The target is a LysM domain-containing protein from Bacillales, and the sequence used here may be only one domain of it.

Target sequence: MKKFILTVSAVLFLSFGFSANAFAATYTVKSGDTLWKIAQKHKVTVNQIKSWNKLKTDVIKANQKLTISPSTSKKSAPAKSAAPQGAYKTYTVTATAYTASCKGCSGITSTGINLKKNPGAKVISVDPRVIPLGSKVYVPGYGTAIAADKGSAIKRGKIDVFFSSKSTALKWGVKKVTIKVYKK

The binder is a helical minibinder of 93 residues.

Starting sequence: DDQAAMDKLIEMANLAMKDLRELERKLKSGEGDAKDNIEDARYGIEMMRGYFRLYERFLPDDKKVMKQLKKLTKKFNKVAKKAEKAIEKVLAQ

A model of the two together, with the target as the first chain:
């Protein structure tokens, strides 16, 4: 009565009693590894690995132990701010960060928001040919923002998220994220 | 401080260049899955170029640090161009 499709080859580590995997995996860094290579191999992002391990940079060393959480969508922290309701389109973009005080920055968005006076503003810089200015945009790990700025270096496939401080912007780093762009 | 952040960027870029040289080698030899190797190379190039722009934006006021960043960016772009050429050759087959 045993199923022949039980496939003894497929159940190497699950031979006994492993239910839904709640435990984070530990990966030992090999010589020549980088966070982005490890992230791709484990189907996670560099920033997820950095968050799980409290890393401030992308630098890692051989024999360093990294916590890799399961690749399931159980994101415990960034999704606490709920995405807006309504119709939307999704885009996968590379998100960088900026502040009101960066080199060459006036501190005023192209739509007239004074970022120095509004340090809590949720604003992104976009390519207006792809994401119309004024659009409501949900950015995973950042929250709901307004596409209120543009920049000559921000082309299709890129956004720039506003933070009030350099240290927070550097901690954001560079991420590939899937954003939701809502209809006006 | 700016030099400490620059030193971390140098370490990250050196590791990325090592990976890109290995991916270029695999693409030229046909070792491994070409689709996976192309995706890995493109991802690493995109992310590192993003980090160079991010650091250029936030580390600007020290001539020594900015010279190091310009040098590092040039060095990385040479390695990235070789990997990109290997990708183009594989995709043209």

The site it first occupies includes the target's strand residues Thr94, Ala97 and Tyr98, the nearby Cys102, and a largely nonpolar surface formed by Leu170, Gly173 and Val174. Charged target residues, among them Asp160, Lys166 and Lys176, lie alongside. The binder meets this site mainly with its second helix.

Every structure described here, and every gain, loss or lack of change, is estimated by computation and has not been measured. Each design makes one substitution in the working design, meaning the best binder so far.

## Design 1: Tyr51Leu

Q: Binder Tyr51, on the second helix, rests against target Gly173 and Val174. What happens with leucine there?

A: The substitution is predicted to be harmful, and Tyr51 stays. The variant cannot be placed reliably on the target. A flat ring may cover the exposed backbone around a glycine better than a branched side chain does.

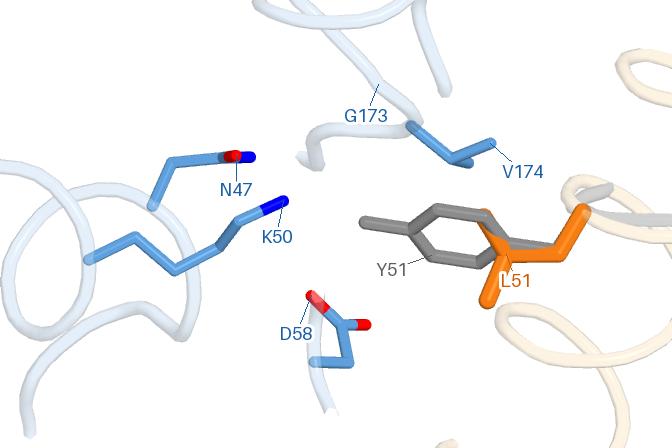
Tyr51Leu laid onto the earlier pose, with the old side chain gray, the new one orange and target residues, including Gly173 and Val174, blue. In every panel, a dashed line is a polar contact in that particular model; the discussion ignores those that don't recur across predictions.

## Design 2: Tyr55Glu

Q: One turn along, binder Tyr55 touches target Leu170. How does a negatively charged glutamate fare?

A: It is predicted to be harmless but brings no gain, so the working design is unchanged. Glu55 finds no lasting partner and the binder shifts. Binder Glu46 settles against target Thr94, while binder Asp2 and Tyr51 lose touch with target Lys166 and Gly173, respectively. The ring at position 55 appears dispensable.

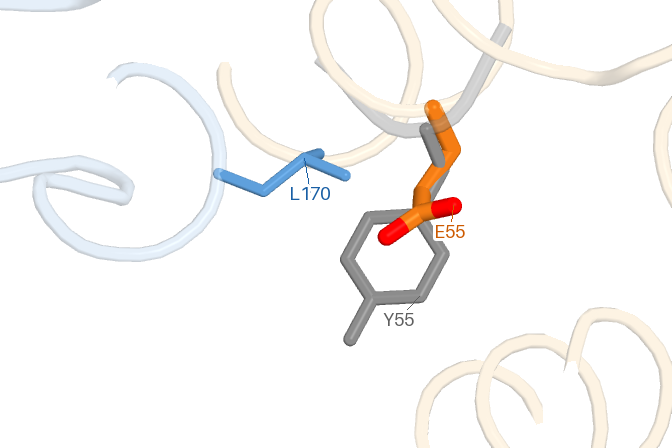
Tyr55Glu beside target Leu170, with the old binder laid onto the new pose.

## Design 3: Arg57Leu

Q: Binder Arg57, late in the second helix, forms a salt bridge with target Asp160, hydrogen-bonds to the backbone of Ala97 and lies against Tyr98 and Cys102. What does leucine do here?

A: Leucine is predicted to be harmful and is dropped. No dependable binding arrangement emerges, probably because a purely nonpolar side chain supplies neither the charge nor the hydrogen bond.

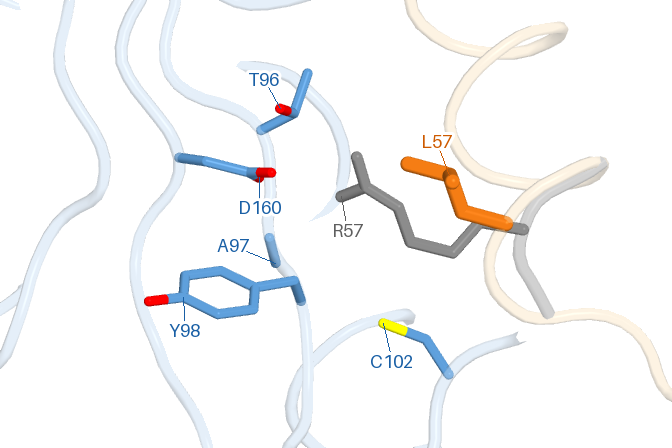
Arg57Leu laid onto the earlier pose, near target Ala97, Tyr98, Cys102 and Asp160.

## Design 4: Glu46Ile

Q: Binder Glu46, midway along the second helix, hydrogen-bonds to target Thr94 and pairs with Lys176. What follows from making it isoleucine?

A: The predicted effect is harmful, and Glu46 remains. The binder's position becomes uncertain. This polar edge of the site likely favors a carboxylate, which can both accept a hydrogen bond and balance the lysine's charge.

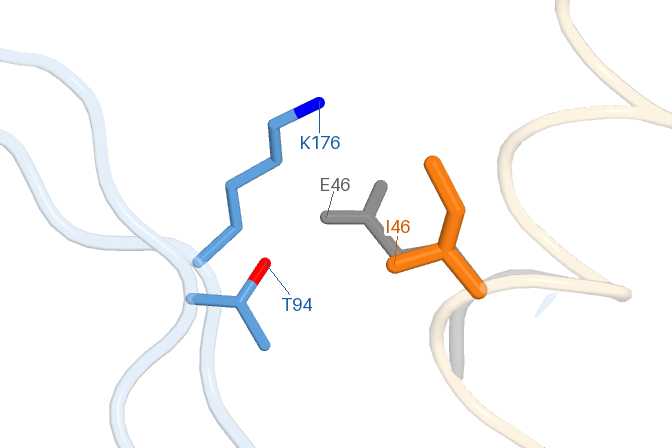
Glu46Ile laid onto the earlier pose, beside target Thr94 and Lys176.

## Design 5: Asp40Asn

Q: Binder Asp40, earlier in the second helix, has no consistent contact with the target. Does exchanging it for neutral asparagine matter?

A: The exchange is predicted to be helpful, and Asn40 enters the working design. It has no regular partner either, but the binder moves and its Asp61 forms a salt bridge with target Lys103. Removing a negative charge may contribute, though the local contacts do not explain the gain.

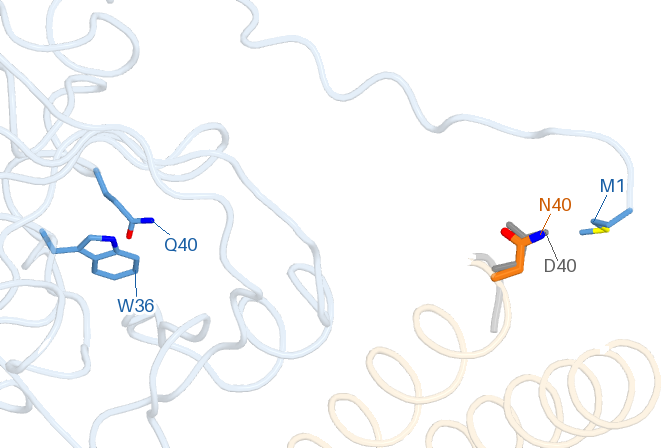
Asp40Asn with target Met1, Trp36 and Gln40.

## Design 6: Arg57Met

Q: Binder Arg57 still engages target Ala97, Cys102 and Asp160. How does methionine, also long and flexible, compare?

A: Methionine is predicted to be very harmful and is not kept. The complex has no well-defined arrangement, suggesting that length alone cannot replace arginine's charged, hydrogen-bonding tip.

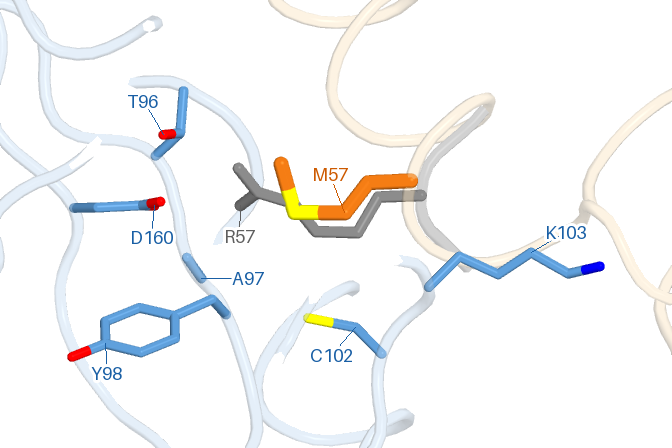
Arg57Met laid onto the earlier pose, near target Ala97, Cys102 and Asp160.

## Design 7: Arg57Asn

Q: Asparagine can donate hydrogen bonds. What if it replaces binder Arg57, which bonds to the target's Ala97 backbone and Asp160?

A: This too is predicted to be very harmful, and Arg57 stays. The variant finds no convincing placement. Asparagine is uncharged and probably too short to reach the same partners.

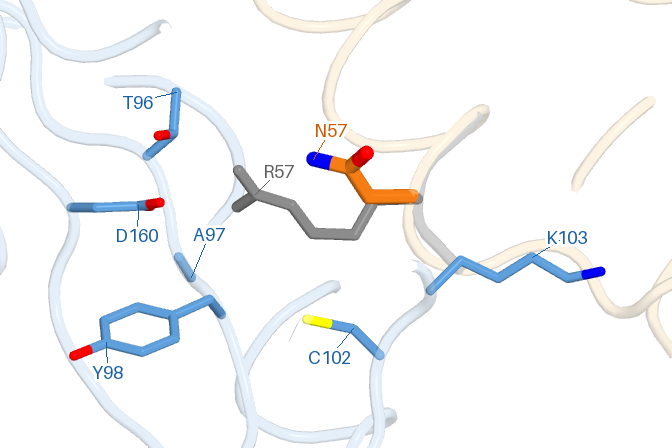
Arg57Asn laid onto the earlier pose, with target Ala97, Tyr98 and Asp160.

## Design 8: Gly44Ile

Q: Binder Gly44, within the second helix, makes no lasting target contact. What comes of adding isoleucine's bulk?

A: Gly44Ile is predicted to be helpful and is carried forward with Asn40. The binder shifts and Ile44 meets target Trp36, while the bridge from binder Asp61 to target Lys103 disappears. Covering part of the broad tryptophan ring is the likely benefit. Replacing a flexible glycine may also steady the helix.

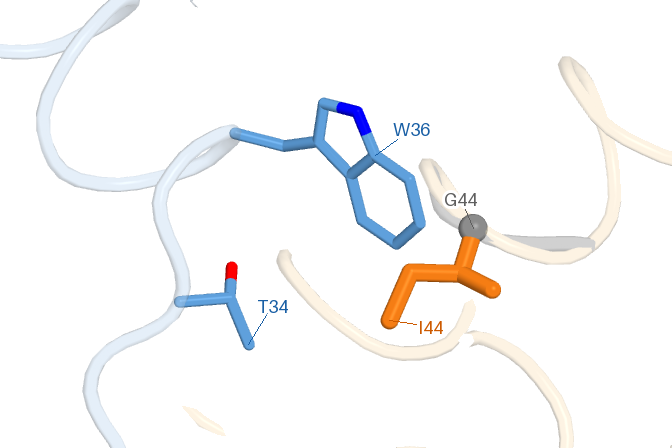
Gly44Ile near target Thr34 and Trp36, with the old binder laid onto the new pose.

## Design 9: Asn40Glu

Q: Binder Asn40 now hydrogen-bonds to the backbone of target Gly32. How does the longer, acidic glutamate fare?

A: It is predicted to be harmful, so Asn40 is retained. Glu40 hydrogen-bonds to target Thr34 and the Lys37 backbone, and lies against Trp36 and Lys37. These added contacts do not explain the loss. Since aspartate also does worse than asparagine, negative charge may be unwelcome at this position.

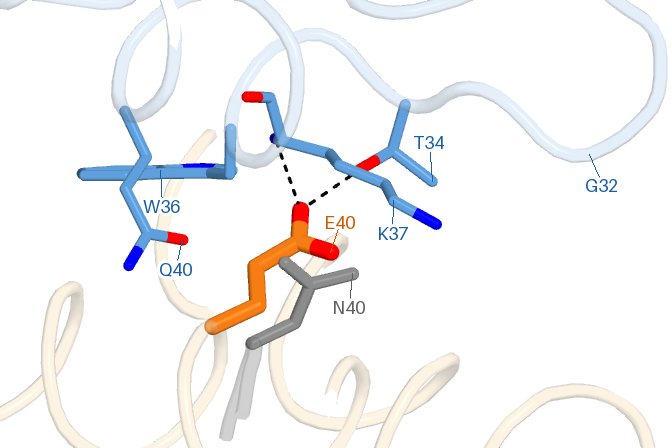
Asn40Glu among target Gly32, Thr34, Trp36 and Lys37.

## Design 10: Arg57Ile

Q: Besides its contacts with target Ala97, Cys102 and Asp160, binder Arg57 now shares a backbone hydrogen bond with target Lys103. What is the effect of isoleucine?

A: The prediction is strongly harmful, and the working design stands. No trustworthy pose results. Isoleucine cannot pair with the aspartate, and its branching near the backbone may fit poorly.

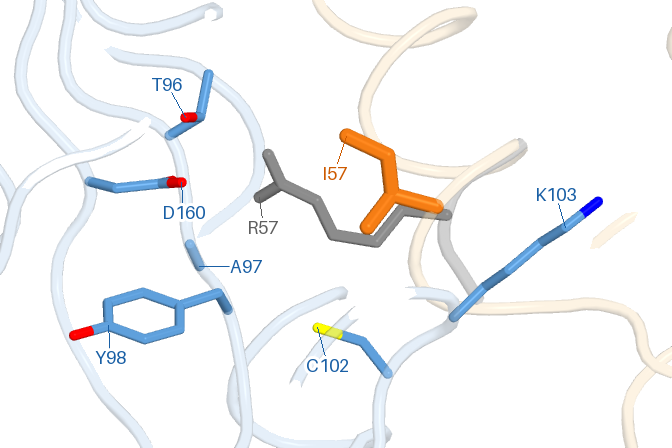
Arg57Ile laid onto the earlier pose, near target Ala97, Lys103 and Asp160.

## Design 11: Met47Glu

Q: Binder Met47, on the second helix, lies against target Val174 and Lys175. What happens when glutamate takes its place?

A: Glutamate is predicted to be very harmful and is discarded. The binder's placement is unresolved. Despite the nearby lysines, this position probably needs to cover nonpolar atoms, where a carboxylate would be costly to bury.

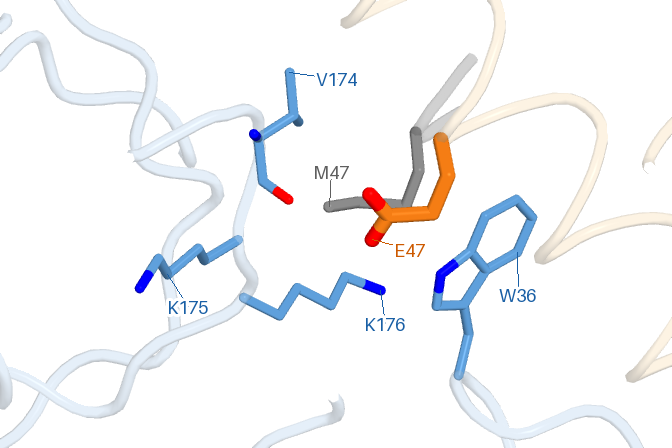
Met47Glu with target Trp36, Val174, Lys175 and Lys176.

## Design 12: Tyr51Leu

Q: With Asn40 and Ile44 in the binder, its Tyr51 touches target Gly173 and Val174 and hydrogen-bonds to the Val174 backbone. How does leucine do in this setting?

A: Again it is predicted to be harmful, and tyrosine stays. Leu51 touches the same residues but lacks the hydrogen bond. The binder shifts, gaining contacts with target Ser31, Thr57 and Val59, while its Met47 leaves target Lys175. Both leucine designs suggest that tyrosine's shape, and perhaps its hydroxyl, suits this surface.

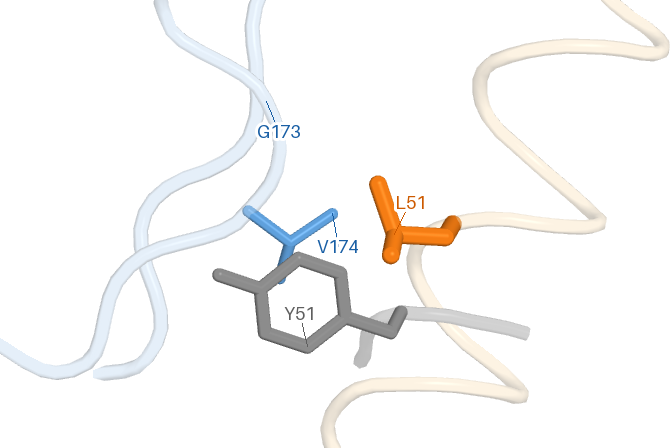
Tyr51Leu beside target Gly173 and Val174.

## Design 13: Leu54Phe

Q: Binder Leu54, on the second helix, sits among target Ala97, Leu170 and Gly173. What does the larger phenylalanine do?

A: It is predicted to be very harmful, leaving Leu54 in place. The variant has no reliable fit to the target. Leucine may already fill the available space, so that a rigid ring pushes the helix away.

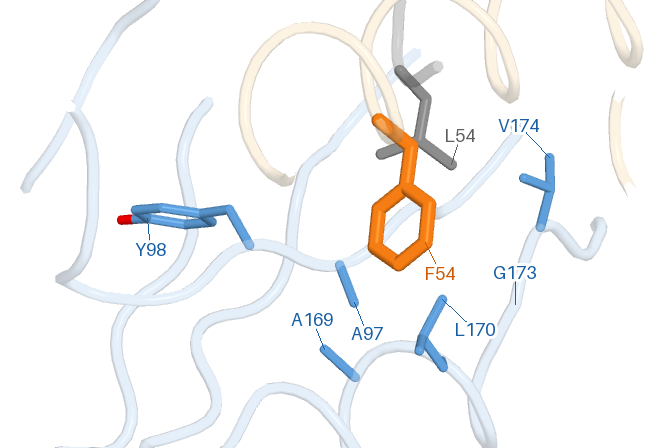
Leu54Phe among target Ala97, Tyr98, Leu170 and Gly173.

## Design 14: Ala16Gly

Q: Binder Ala16, on the first helix, contacts target Trp36. What results from removing its methyl group?

A: Ala16Gly is predicted to be helpful and joins the working design. Gly16 only grazes Trp36, but the binder repositions. Its Glu11 pairs with target Lys50, its Met12 makes a backbone hydrogen bond with Trp36, and its Tyr43 meets target Gln40. Glycine usually costs helix stability, but the extra room may let neighboring residues approach the target.

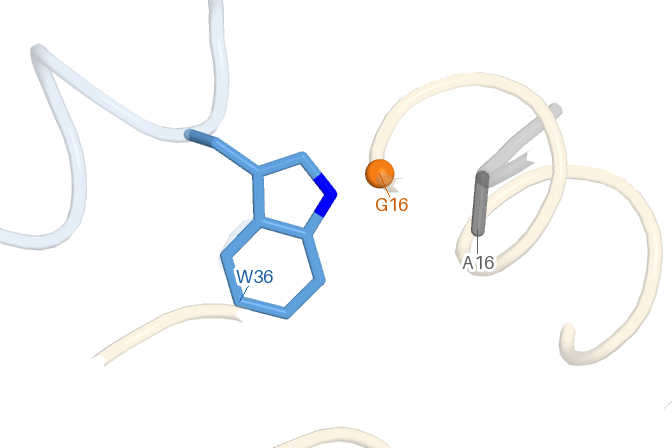
Ala16Gly beside target Trp36.

## Design 15: Asp19Leu

Q: Binder Asp19, on the first helix, touches target Thr34 and hydrogen-bonds to it. How does leucine compare?

A: Leucine is predicted to be harmful, and Asp19 is kept. Leu19 has no stable partner. The binder slides, losing its Glu11 and Met12 contacts with target Lys50 and Trp36 while picking up target Phe16 and Lys103. The aspartate's hydrogen bond likely helps position the first helix.

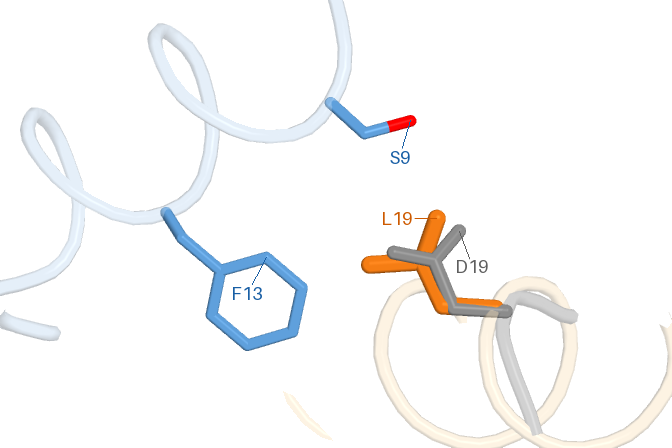
Asp19Leu with target Ser9 and Phe13, the old binder laid onto the new pose.

## Design 16: Arg57Tyr

Q: Binder Arg57 currently contacts target Ala97, Tyr98, Cys102, Lys103 and Asp160. What about tyrosine, which is large and can donate a hydrogen bond?

A: Tyrosine is predicted to be very harmful and is set aside. No clear pose emerges. Like every other replacement tried here, it lacks a positive charge, which points to the importance of arginine's pairing with Asp160.

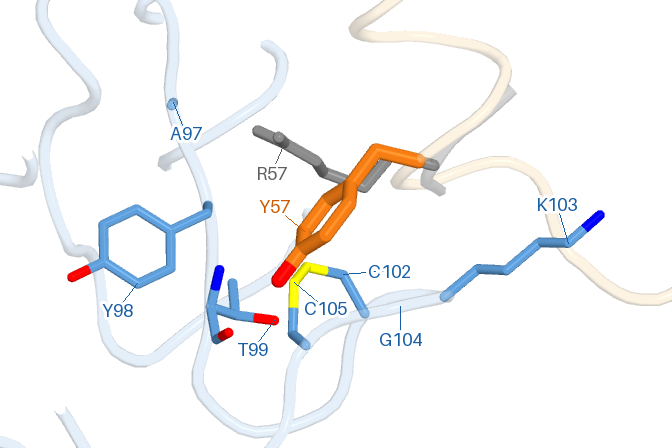
Arg57Tyr laid onto the earlier pose, near target Ala97, Tyr98, Cys102 and Lys103.

## Design 17: Met12Leu

Q: Binder Met12, on the first helix, rests on target Trp36 and makes a backbone hydrogen bond with it. What changes with leucine?

A: The substitution is predicted to be very helpful and is adopted. Leu12 contacts target Trp36 and Val46, although the hydrogen bond is gone. Binder Leu15 now reaches target Leu35 and Trp36, and binder Asp19 also touches Trp36. The compact, less flexible leucine probably seats the first helix more snugly around the tryptophan.

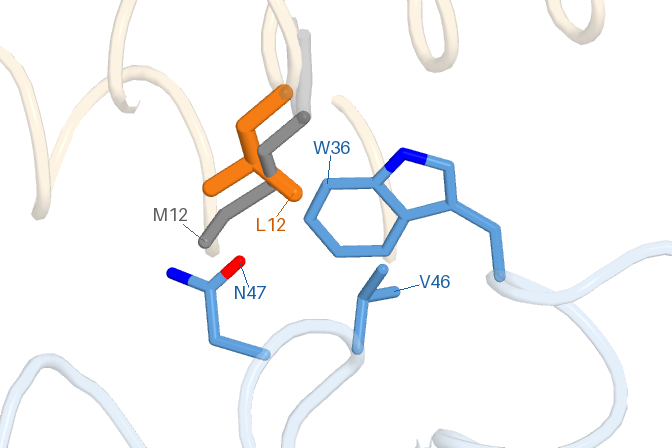
Met12Leu with target Trp36, Val46 and Asn47.

## What the target wants

The best binder overall is design 17, which carries Met12Leu, Ala16Gly, Asp40Asn and Gly44Ile. It is predicted to be far better than the start, and its interface is modelled with confidence.

Final sequence: DDQAAMDKLIELANLGMKDLRELERKLKSGEGDAKDNIENARYIIEMMRGYFRLYERFLPDDKKVMKQLKKLTKKFNKVAKKAEKAIEKVLAQ

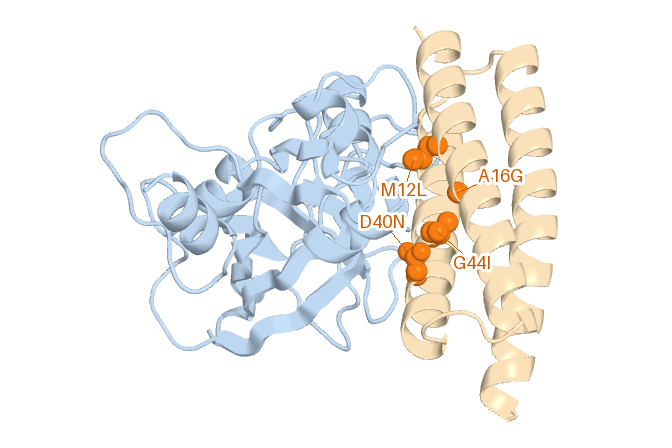
The whole final complex, with the target pale blue, the binder pale orange and side chains that differ from the start as orange spheres.

Along the binder's second helix, the predictions favor arginine at 57 for target Asp160 and the Ala97 backbone, and glutamate at 46 for target Thr94 and Lys176. Between them, they favor nonpolar Met47, aromatic Tyr51 and medium-sized Leu54 over the target's surface around Leu170, Gly173 and Val174. Binder Phe58 also makes broad contact but is untested, whereas position 55 tolerates glutamate.

The predictions also favor surrounding target Trp36, using branched nonpolar side chains at binder positions 12 and 44 and leaving room with glycine at 16. Beside these, they prefer neutral asparagine at 40 and aspartate at 19, which hydrogen-bonds to target Thr34.

They disfavor uncharged replacements for binder Arg57, acidic residues at 40 or 47, leucine at 51, added aromatic bulk at 54, and nonpolar side chains in place of the hydrogen-bonding acids at 19 and 46.